# Fitting an antibody to a TIGR04076 family protein

We begin on a patch of beta strands and the loops around them, where leucine and isoleucine side chains lie among charged and polar neighbours. This is the surface our binder covers on its target, a TIGR04076 family protein from Eubacteriales.

Here is the target: MKNVKIIVLRKGFYPDLIREHLTEPPEECVCDFFREGDQFLYTGGAEMPAGFCPWAWIDLYRSVSALSCGASYTPWQRREGVNVVCCTDGLRPVTFLLEAQ

And here is the starting binder, an antibody Fv: VH: EVQLQESGPSLVKPSQTLSLTCSVTGDDVAYNFWSWIRKFPGNKLEYMGYIGESGGAYYHPSLKSRISITRDTSKNQYYLQLNSVTTEDTATYYCASFIDYVWGAGTTVTVSS VL: DIVLTQSPATLSVTPGDSVSLSCRASQSVELFLHWYQQKSHESPRLLIKYANIRESGIPSRFSGSGSGTDFTLSINSVETEDFGMYFCQQDYQRPYTFGGGTKLEIK

In silico complex, binder last:
């Protein structure tokens, strides 16, 4: 089992979808839980890393677990042990870089 | 293989602006995160900040009023600007890959009249 | 700010000795503790990441252990090429900080 690094890579914002589907625009254009460059380390046991968002963890866990067990996405991904995933907030998604250590 | 190289003046007068360039090869500065770190005389290291994938930057709180980290993706370079320098800013300045923990060779800057 | 305290400040050894370098954090950094080597006139080189993961290309005589606040870098059978400065760094909490360093020198 390998540890998996999780890095907040980008924070997204879809103004057209927000305008169409929300009754009021949010105060923050992007997710305010994470800061780009935040780092987290999964060390096993299906345990969410300290300080992580529980909602994003639900979305990420299967990808994190797969990488910890040696999943490979090459040649689709350029590097072994890497995947890029996002949370399921369709309006203000957060994109994460996952890397097996 | 990512390689980083700092360039800029070796001597800056007090109250002036220190400007340094980091040239990156083997990776694209438009992506991921890129840092500046300095080492003072006496071997004390300070993490100055980084520029992120979206172009936003993080700065050490003690430097926030006078530091700027920017990039030029067409040149594959990123930059440090430090305003109103004093002799206490005399240090070896390193650029570094945030994700890979790879450092440039370093450039020594002396702040002196 | 999280303060990293390295000890000893200087360690004089004979090649072939085994040594341990300490890094203590003022509060938990979990596993977000990294070790660098910096030889004279060179840039720092990453040795160990996340407390115990040896970086690719680093000799197996280097190992790391610890979590939370107490961390150790071990060098089994020191070689002449190992002398220089050793720094620990945390990136658990901003601002990211470094230890004061341990100088490893040949007796």
């Amino acid at each position: 089992m390998k540890n998996v690094k999780i890095i907040v890579l980008r924070k997204g914002f879809y103004p057209d979808l927000i305008r169409e589907h929300l009754t009021e625009p949010p105060e923050e254009c992007v997710c305010d839980f994470f800061r780009e460059g935040d780092q987290f380390l999964y060390t096993g046991g299906a345990e969410m890393p300290a300080g992580f968002c529980p909602w994003a963890w639900i979305d990420l866990y299967r990808s994190v677990s797969a990488l910890s067990c040696g999943a490979s996405y090459t040649p689709w991904q350029r590097r072994e042990g890497v995947n890029v995933v996002c949370c399921t907030d369709g309006l203000r998604p957060v994109t994460f870089l996952l890397e097996a250590q | 293989e990512v390689q980083l190289q700092e360039s800029g003046p070796s001597l800056v007068k007090p109250s002036q602006t220190l400007s340094l360039t980091c040239s990156v090869t083997g990776d694209d500065v438009a992506y991921n995160f890129w840092s500046w770190i300095r080492k003072f005389p006496g071997n004390k290291l300070e993490y100055m900040g980084y520029i992120g994938e979206s172009g936003g930057a993080y700065y050490h709180p003690s430097l926030k009023s006078r530091i700027s980290i920017t990039r030029d993706t067409s040149k594959n370079q990123y930059y440090l600007q430090l305003n109103s320098v004093t002799t206490e800013d005399t240090a070896t300045y390193y650029c570094a890959s945030f994700i890979d923990y790879v450092w440039g060779a370093g450039t020594t800057v002396t702040v002196s009249s | 700010d999280i303060v990293l305290t390295q000890s000893p400040a200087t360690l004089s050894v004979t090649p072939g000795d085994s040594v341990s370098l300490s890094c203590r954090a003022s509060q938990s950094v979990e596993l977000f503790l990294h070790w660098y080597q910096q030889k004279s006139h060179e840039s720092p080189r990453l040795l160990i990441k996340y407390a115990n993961i040896r970086e690719s290309g680093i000799p197996s005589r280097f190992s790391g252990s610890g979590s939370g606040t107490d961390f150790t870098l071990s060098i089994n059978s020191v070689e002449t090429e190992d002398f220089g400065m050793y720094f620990c760094q945390q990136d658990y909490q901003r601002p990211y900080t470094f230890g004061g360093g341990t100088k490893l020198e040949i007796k």

Heavy-chain residues carry the prefix H:, light-chain residues carry L:, and target residues have no prefix. Numbering runs sequentially along each chain, without an antibody numbering scheme. Every structure and binding effect here is computed, and none is measured.

At the outset, the heavy chain covers Ile7, Leu9, Arg10 and the stretch around Glu36 and Gly37, while the light chain lies over Asp38 through Leu41. Each step modifies the best design so far, which we call the reference, and is judged against it.

## 1. H:Ser54 to Leu and L:Asp91 to Asn

Swapping in H:Ser54 to Leu and L:Asp91 to Asn is predicted to leave the antibody a weaker binder. In the reference, H:Ser54 in CDR-H2 hydrogen-bonds to Glu36, and L:Asp91 in CDR-L3 does the same with Gln39. Leucine has no hydroxyl to offer, and asparagine replaces a charged acceptor with a neutral amide. Either could matter, but the variant cannot be placed reliably on the target. We keep the starting design.

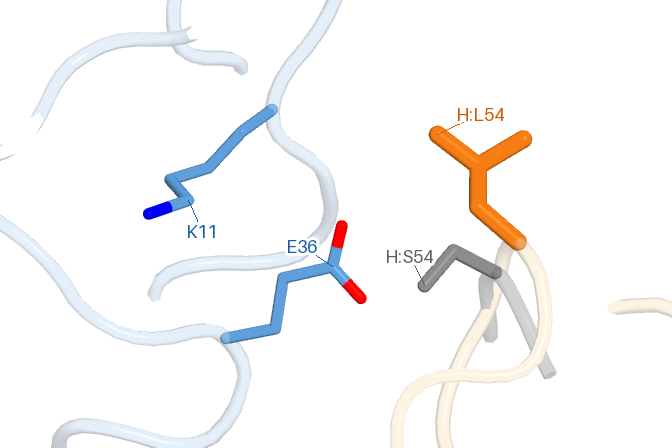
H:Ser54 to Leu, with the old side chain in gray, the new one in orange, and the target's Lys11 and Glu36 in blue. The close-ups each come from a single predicted structure, whose polar contacts are dashed; the description keeps to bonds found in a majority of the models.

## 2. H:Asn32 to Asp and L:Leu31 to Phe

With H:Asn32 to Asp and L:Leu31 to Phe applied, predicted binding is greatly reduced. H:Asn32 in CDR-H1 only grazes Leu9 and Leu97, while L:Leu31 in CDR-L1 rests against Leu41. Without a trustworthy model of the new complex, we can only infer the trouble: perhaps a charge beside two leucines, perhaps a ring too bulky for its space. Both changes are dropped.

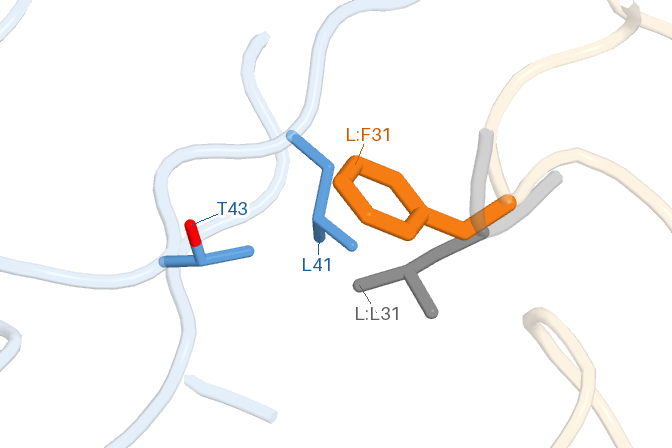
L:Leu31 to Phe, beside the target's Leu41 and Thr43.

## 3. H:Tyr50 to Gly and H:Phe98 to Pro

After H:Tyr50 to Gly and H:Phe98 to Pro, the computed affinity is much lower. Both original rings lie against Gly37, whose lack of a side chain lets them approach the backbone. H:Tyr50 in CDR-H2 also hydrogen-bonds to the Glu36 backbone, and H:Phe98 in CDR-H3 leans on Gln39. The variant finds no dependable placement, plausibly because this aromatic cover is gone, though proline may also distort its loop. The reference stands.

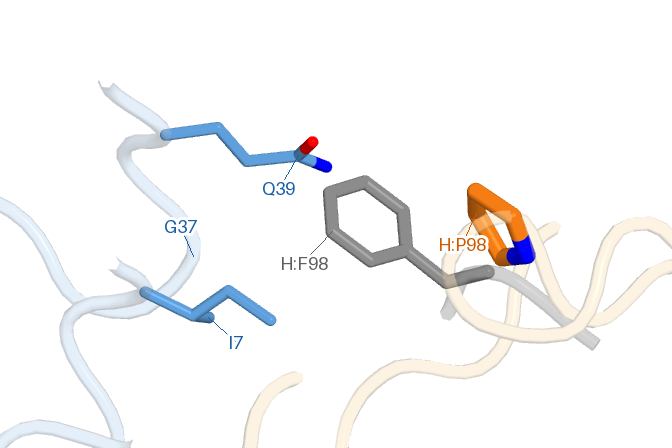
H:Phe98 to Pro, with the target's Ile7, Gly37 and Gln39.

## 4. H:Tyr58 to Glu

The expected effect of H:Tyr58 to Glu is that binding gets stronger. This CDR-H2 tyrosine hardly reaches Arg35, whereas glutamate forms a salt bridge with it. Nearby, H:Ser54 gains a hydrogen bond from its backbone to Glu36. Since the change comes alone, we can give it the credit, and the likely reason is that a positive charge on the target now meets an acidic partner. We carry H:Glu58 forward.

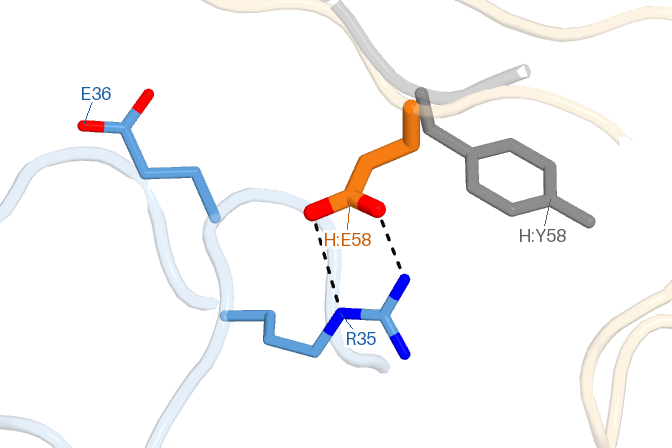
H:Tyr58 to Glu, near the target's Arg35 and Glu36.

## 5. L:Glu30 to Met

The L:Glu30 to Met variant's modelled affinity appears far lower than that of the reference. Yet L:Glu30, in CDR-L1, merely brushes Ala50, and the variant gives no reliable complex to inspect. The contacts do not explain so large a loss. The negative charge may matter at longer range, but that is a guess. The glutamate stays.

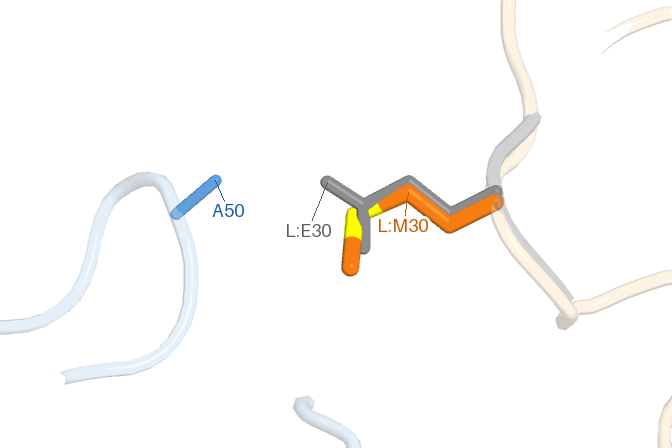
L:Glu30 to Met near the target's Ala50, with the variant laid onto the earlier design's pose.

## 6. H:Glu53 to Asp and H:Ser54 to Thr

The variant with H:Glu53 to Asp and H:Ser54 to Thr is predicted to perform on par with the reference. In CDR-H2, the shorter acid still lies against Leu9 and Arg10 and keeps the salt bridge to Arg10. Threonine retains the side-chain hydrogen bond to Glu36, loses the backbone one, and adds packing against Arg10 and Glu36. Similar chemistry seems to do a similar job, and the reference is unchanged.

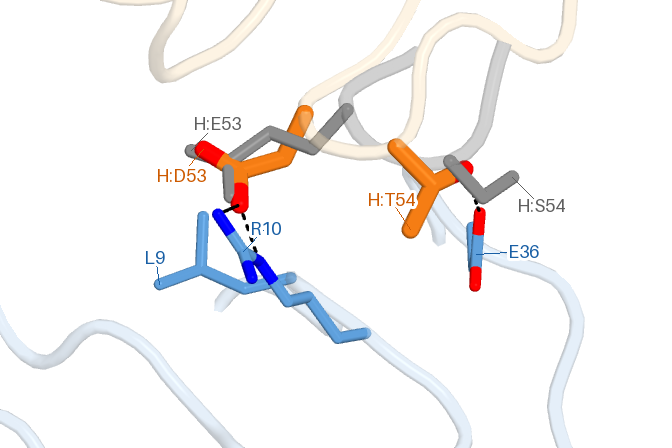
H:Glu53 to Asp and H:Ser54 to Thr, with the target's Leu9, Arg10 and Glu36.

## 7. H:Phe33 to Tyr and L:Tyr50 to Ala

Introducing H:Phe33 to Tyr and L:Tyr50 to Ala is expected to leave a much weaker binder. H:Phe33 in CDR-H1 nestles among Ile7, Leu9, Glu36 and Gly37. L:Tyr50 in CDR-L2 contacts Lys5, Leu41 and Gln101, with a hydrogen bond to Lys5. An extra hydroxyl may crowd the first site, and alanine may leave a gap at the second. The variant's position is too uncertain to tell, and we keep neither change.

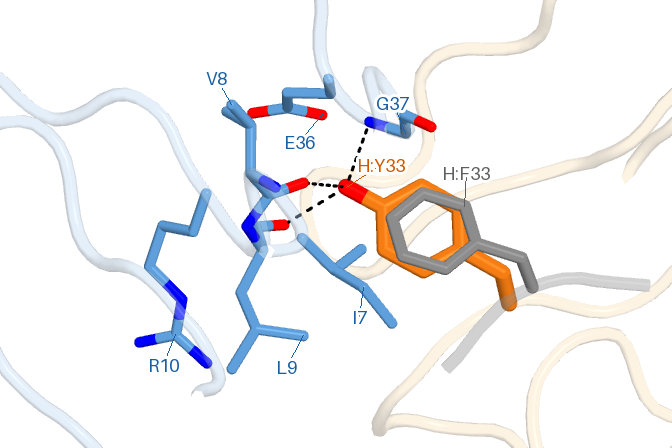
H:Phe33 to Tyr, among target residues including Ile7, Leu9, Glu36 and Gly37.

## 8. H:Gly52 to Thr and L:Tyr92 to Lys

With H:Gly52 to Thr and L:Tyr92 to Lys in place, modelled binding is enhanced. The CDR-H2 glycine scarcely meets Glu36, but threonine both presses against it and donates a hydrogen bond. In CDR-L3, the tyrosine has no consistent target contact, and the lysine just reaches Ala50.

Some contacts go: H:Phe33 leaves Ile7, H:Glu53 keeps its salt bridge but loses its packing against Arg10, and H:Ser54 loses its backbone bond to Glu36. Threonine offers the more visible explanation, though we cannot separate the two changes. Both enter the reference.

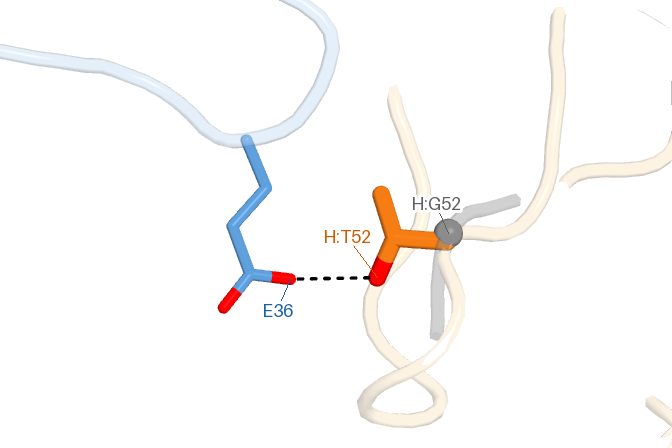
H:Gly52 to Thr, beside the target's Glu36.

## 9. H:Tyr31 to Gln and L:Arg94 to Trp

After H:Tyr31 to Gln and L:Arg94 to Trp, the predicted affinity is lower. L:Arg94 in CDR-L3 sits against Arg35 despite their like charges, while forming a salt bridge with Asp38 and a hydrogen bond to the Glu36 backbone. Tryptophan keeps only the packing against Arg35.

In CDR-H1, glutamine hydrogen-bonds to Arg78 where tyrosine has no lasting contact, and H:Glu58 adds packing against Arg35. These gains apparently fail to repay the loss of the arginine's polar bonds. We stay with the reference.

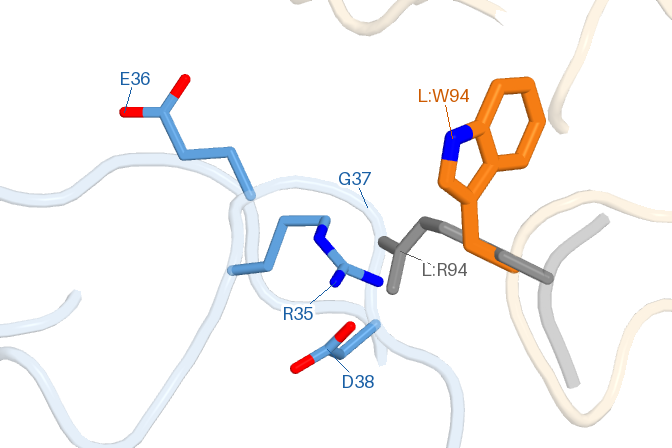
L:Arg94 to Trp, with the target's Arg35, Glu36, Gly37 and Asp38.

## 10. H:Glu53 to Leu and H:Phe98 to Tyr

The computed effect of H:Glu53 to Leu and H:Phe98 to Tyr is that binding gets neither appreciably stronger nor weaker. Leucine stays against Leu9 but gives up the Arg10 salt bridge. Tyrosine remains on Gly37 and adds a hydrogen bond to its backbone, while losing the contact with Gln39. Gains and losses may cancel, or each may be small. Neither change is adopted.

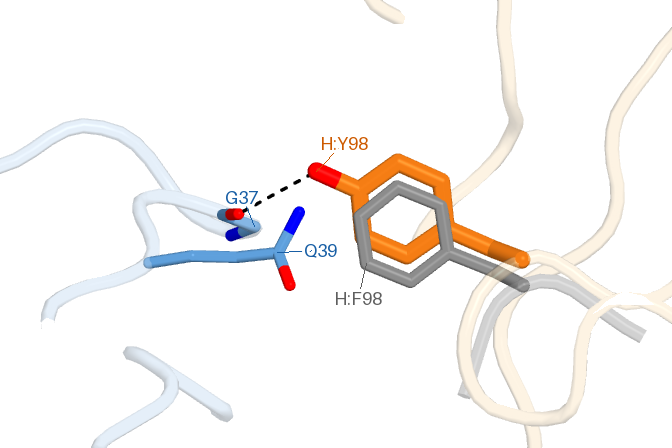
H:Phe98 to Tyr, beside the target's Gly37 and Gln39.

## 11. H:Ile99 to Tyr and L:Glu30 to Ile

For the variant with H:Ile99 to Tyr and L:Glu30 to Ile, predicted affinity falls far below that of the reference. H:Ile99 in CDR-H3 rests on Ile7 and hydrogen-bonds through its backbone to Lys5, and tyrosine may be too large there. L:Glu30 only skims Ala50, but a nonpolar replacement again accompanies a large loss, so that change alone might suffice. No convincing complex emerges, and the reference holds.

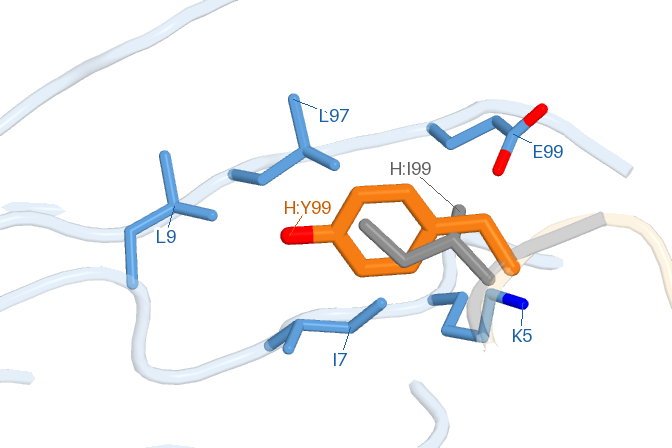
H:Ile99 to Tyr, with the target's Lys5, Ile7, Leu9, Leu97 and Glu99.

## 12. H:Glu53 to Asp and L:Tyr96 to Arg

Against the target, the variant with H:Glu53 to Asp and L:Tyr96 to Arg is modelled to do about as well as the reference. Aspartate preserves the salt bridge, and its packing moves from Leu9 to Arg10. In CDR-L3, tyrosine lightly touches Gly37 and Gln39, and arginine only grazes Gln39. H:Thr52 loses its packing against Glu36, as does H:Phe98 against Gln39, at no evident net cost. We retain the reference.

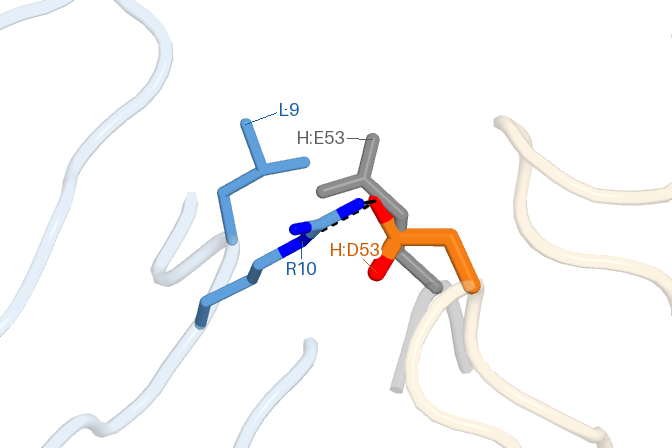
H:Glu53 to Asp, next to the target's Leu9 and Arg10.

## 13. H:Glu53 to Asp and L:Arg94 to Val

Swapping in H:Glu53 to Asp and L:Arg94 to Val is predicted to give a far weaker binder. Valine touches Gly37 but makes neither of the arginine's bonds to Glu36 and Asp38, and the antibody shifts on the target. H:Asp53 ends up brushing Arg79, without the old contacts to Leu9 and Arg10. H:Phe33 and H:Tyr50 leave Gly37, H:Tyr50 loses its bond to Glu36, and H:Tyr31 picks up Arg78 and Arg79.

Because the aspartate is tolerated in steps 6 and 12, suspicion falls on the loss of L:Arg94. Both changes are discarded.

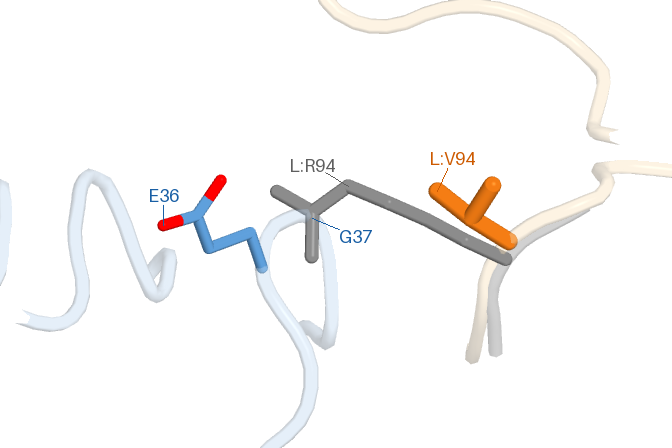
L:Arg94 to Val near the target's Glu36 and Gly37, with the old binder laid onto the new pose.

## 14. H:Phe33 to His and H:Ser54 to Ala

With H:Phe33 to His and H:Ser54 to Ala applied, binding is expected to be reduced. Histidine stays on Leu9 and hydrogen-bonds to the backbones of Val8 and Gly37, but lacks phenylalanine's packing against Glu36 and Gly37. Alanine loses serine's hydrogen bond and makes only glancing contact with Leu9 and Glu36.

Elsewhere, H:Glu53 regains packing against Arg10, and H:Tyr101 bonds to Gln39. The new hydrogen bonds may be worth little, since polar groups must shed water to form them. We keep the reference.

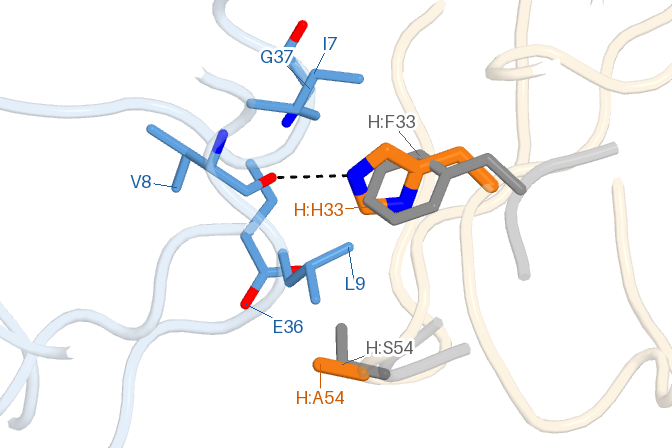
H:Phe33 to His and H:Ser54 to Ala, with the target's Ile7, Val8, Leu9, Glu36 and Gly37.

## 15. L:Phe32 to Asn and L:Tyr50 to Phe

After L:Phe32 to Asn and L:Tyr50 to Phe, the computed affinity is higher. In CDR-L1, a ring lying over Gln39, Phe40 and Leu41 gives way to a small amide that hydrogen-bonds to the Gln39 backbone. L:Phe50 stays against Lys5 and Leu41, without the tyrosine's hydrogen bond to Lys5 or its contact with Gln101.

Around them, H:Tyr101 gains a hydrogen bond to Gln39, L:Glu30 settles against Ala50, and L:Ile53 meets Asn3. The smaller side chains may let the surfaces fit more closely. The credit belongs to the pair, and both are kept.

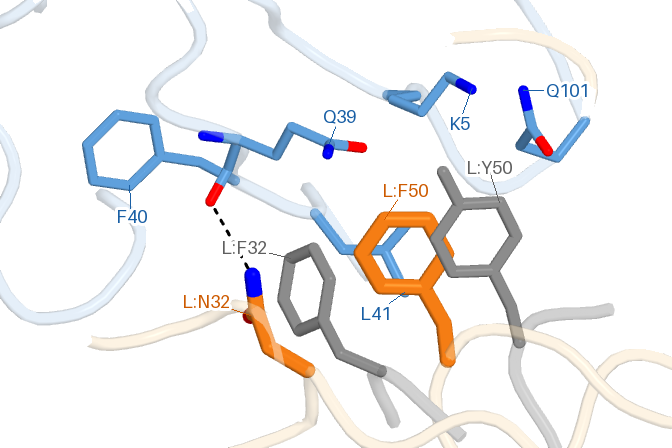
L:Phe32 to Asn and L:Tyr50 to Phe, with the target's Lys5, Gln39, Phe40, Leu41 and Gln101.

## What this target asks of a binder

The best design combines H:Gly52 to Thr, H:Tyr58 to Glu, L:Phe32 to Asn, L:Tyr50 to Phe and L:Tyr92 to Lys. It is predicted to bind far better than the start, with a confidently modelled interface in which L:Lys92 now hydrogen-bonds to the Ala50 backbone.

Here is its sequence: VH: EVQLQESGPSLVKPSQTLSLTCSVTGDDVAYNFWSWIRKFPGNKLEYMGYITESGGAEYHPSLKSRISITRDTSKNQYYLQLNSVTTEDTATYYCASFIDYVWGAGTTVTVSS VL: DIVLTQSPATLSVTPGDSVSLSCRASQSVELNLHWYQQKSHESPRLLIKFANIRESGIPSRFSGSGSGTDFTLSINSVETEDFGMYFCQQDKQRPYTFGGGTKLEIK

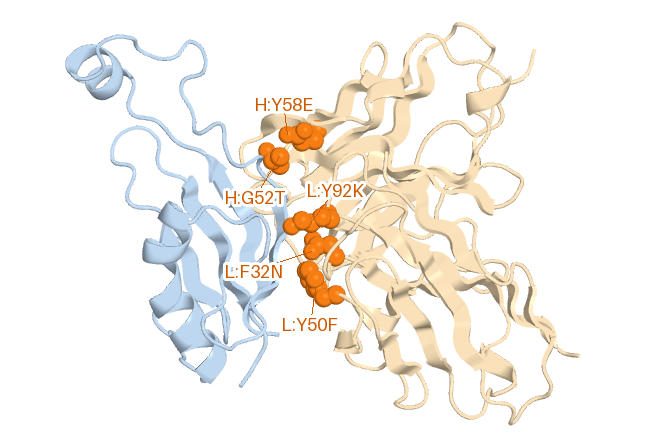
The whole final complex, with the target in pale blue, the binder in pale orange, and side chains that differ from the start as orange spheres.

The predictions favor matching the stretch from Arg35 to Gln39 residue by residue. That means an acid at H:58 for Arg35, small hydroxyl side chains at H:52 and H:54 for Glu36, aromatic rings at H:33, H:50 and H:98 around Gly37, and arginine at L:94 for Asp38. Gln39 takes hydrogen bonds from L:Asn32, L:Asp91 and H:Tyr101. Alongside, nonpolar H:Ile99 covers Ile7, and L:Phe50 covers Lys5 and Leu41. H:53 appears more forgiving, accepting aspartate or leucine in some pairings.

The predictions argue against a nonpolar residue at L:30 or L:94, and against losing the hydroxyl at H:54. They also discourage stripping the rings from H:50, H:98 or L:50, making H:Phe33 more polar, and enlarging L:Leu31 or H:Ile99. Apart from L:30, these warnings rest on paired changes, so each is best treated as a likely risk.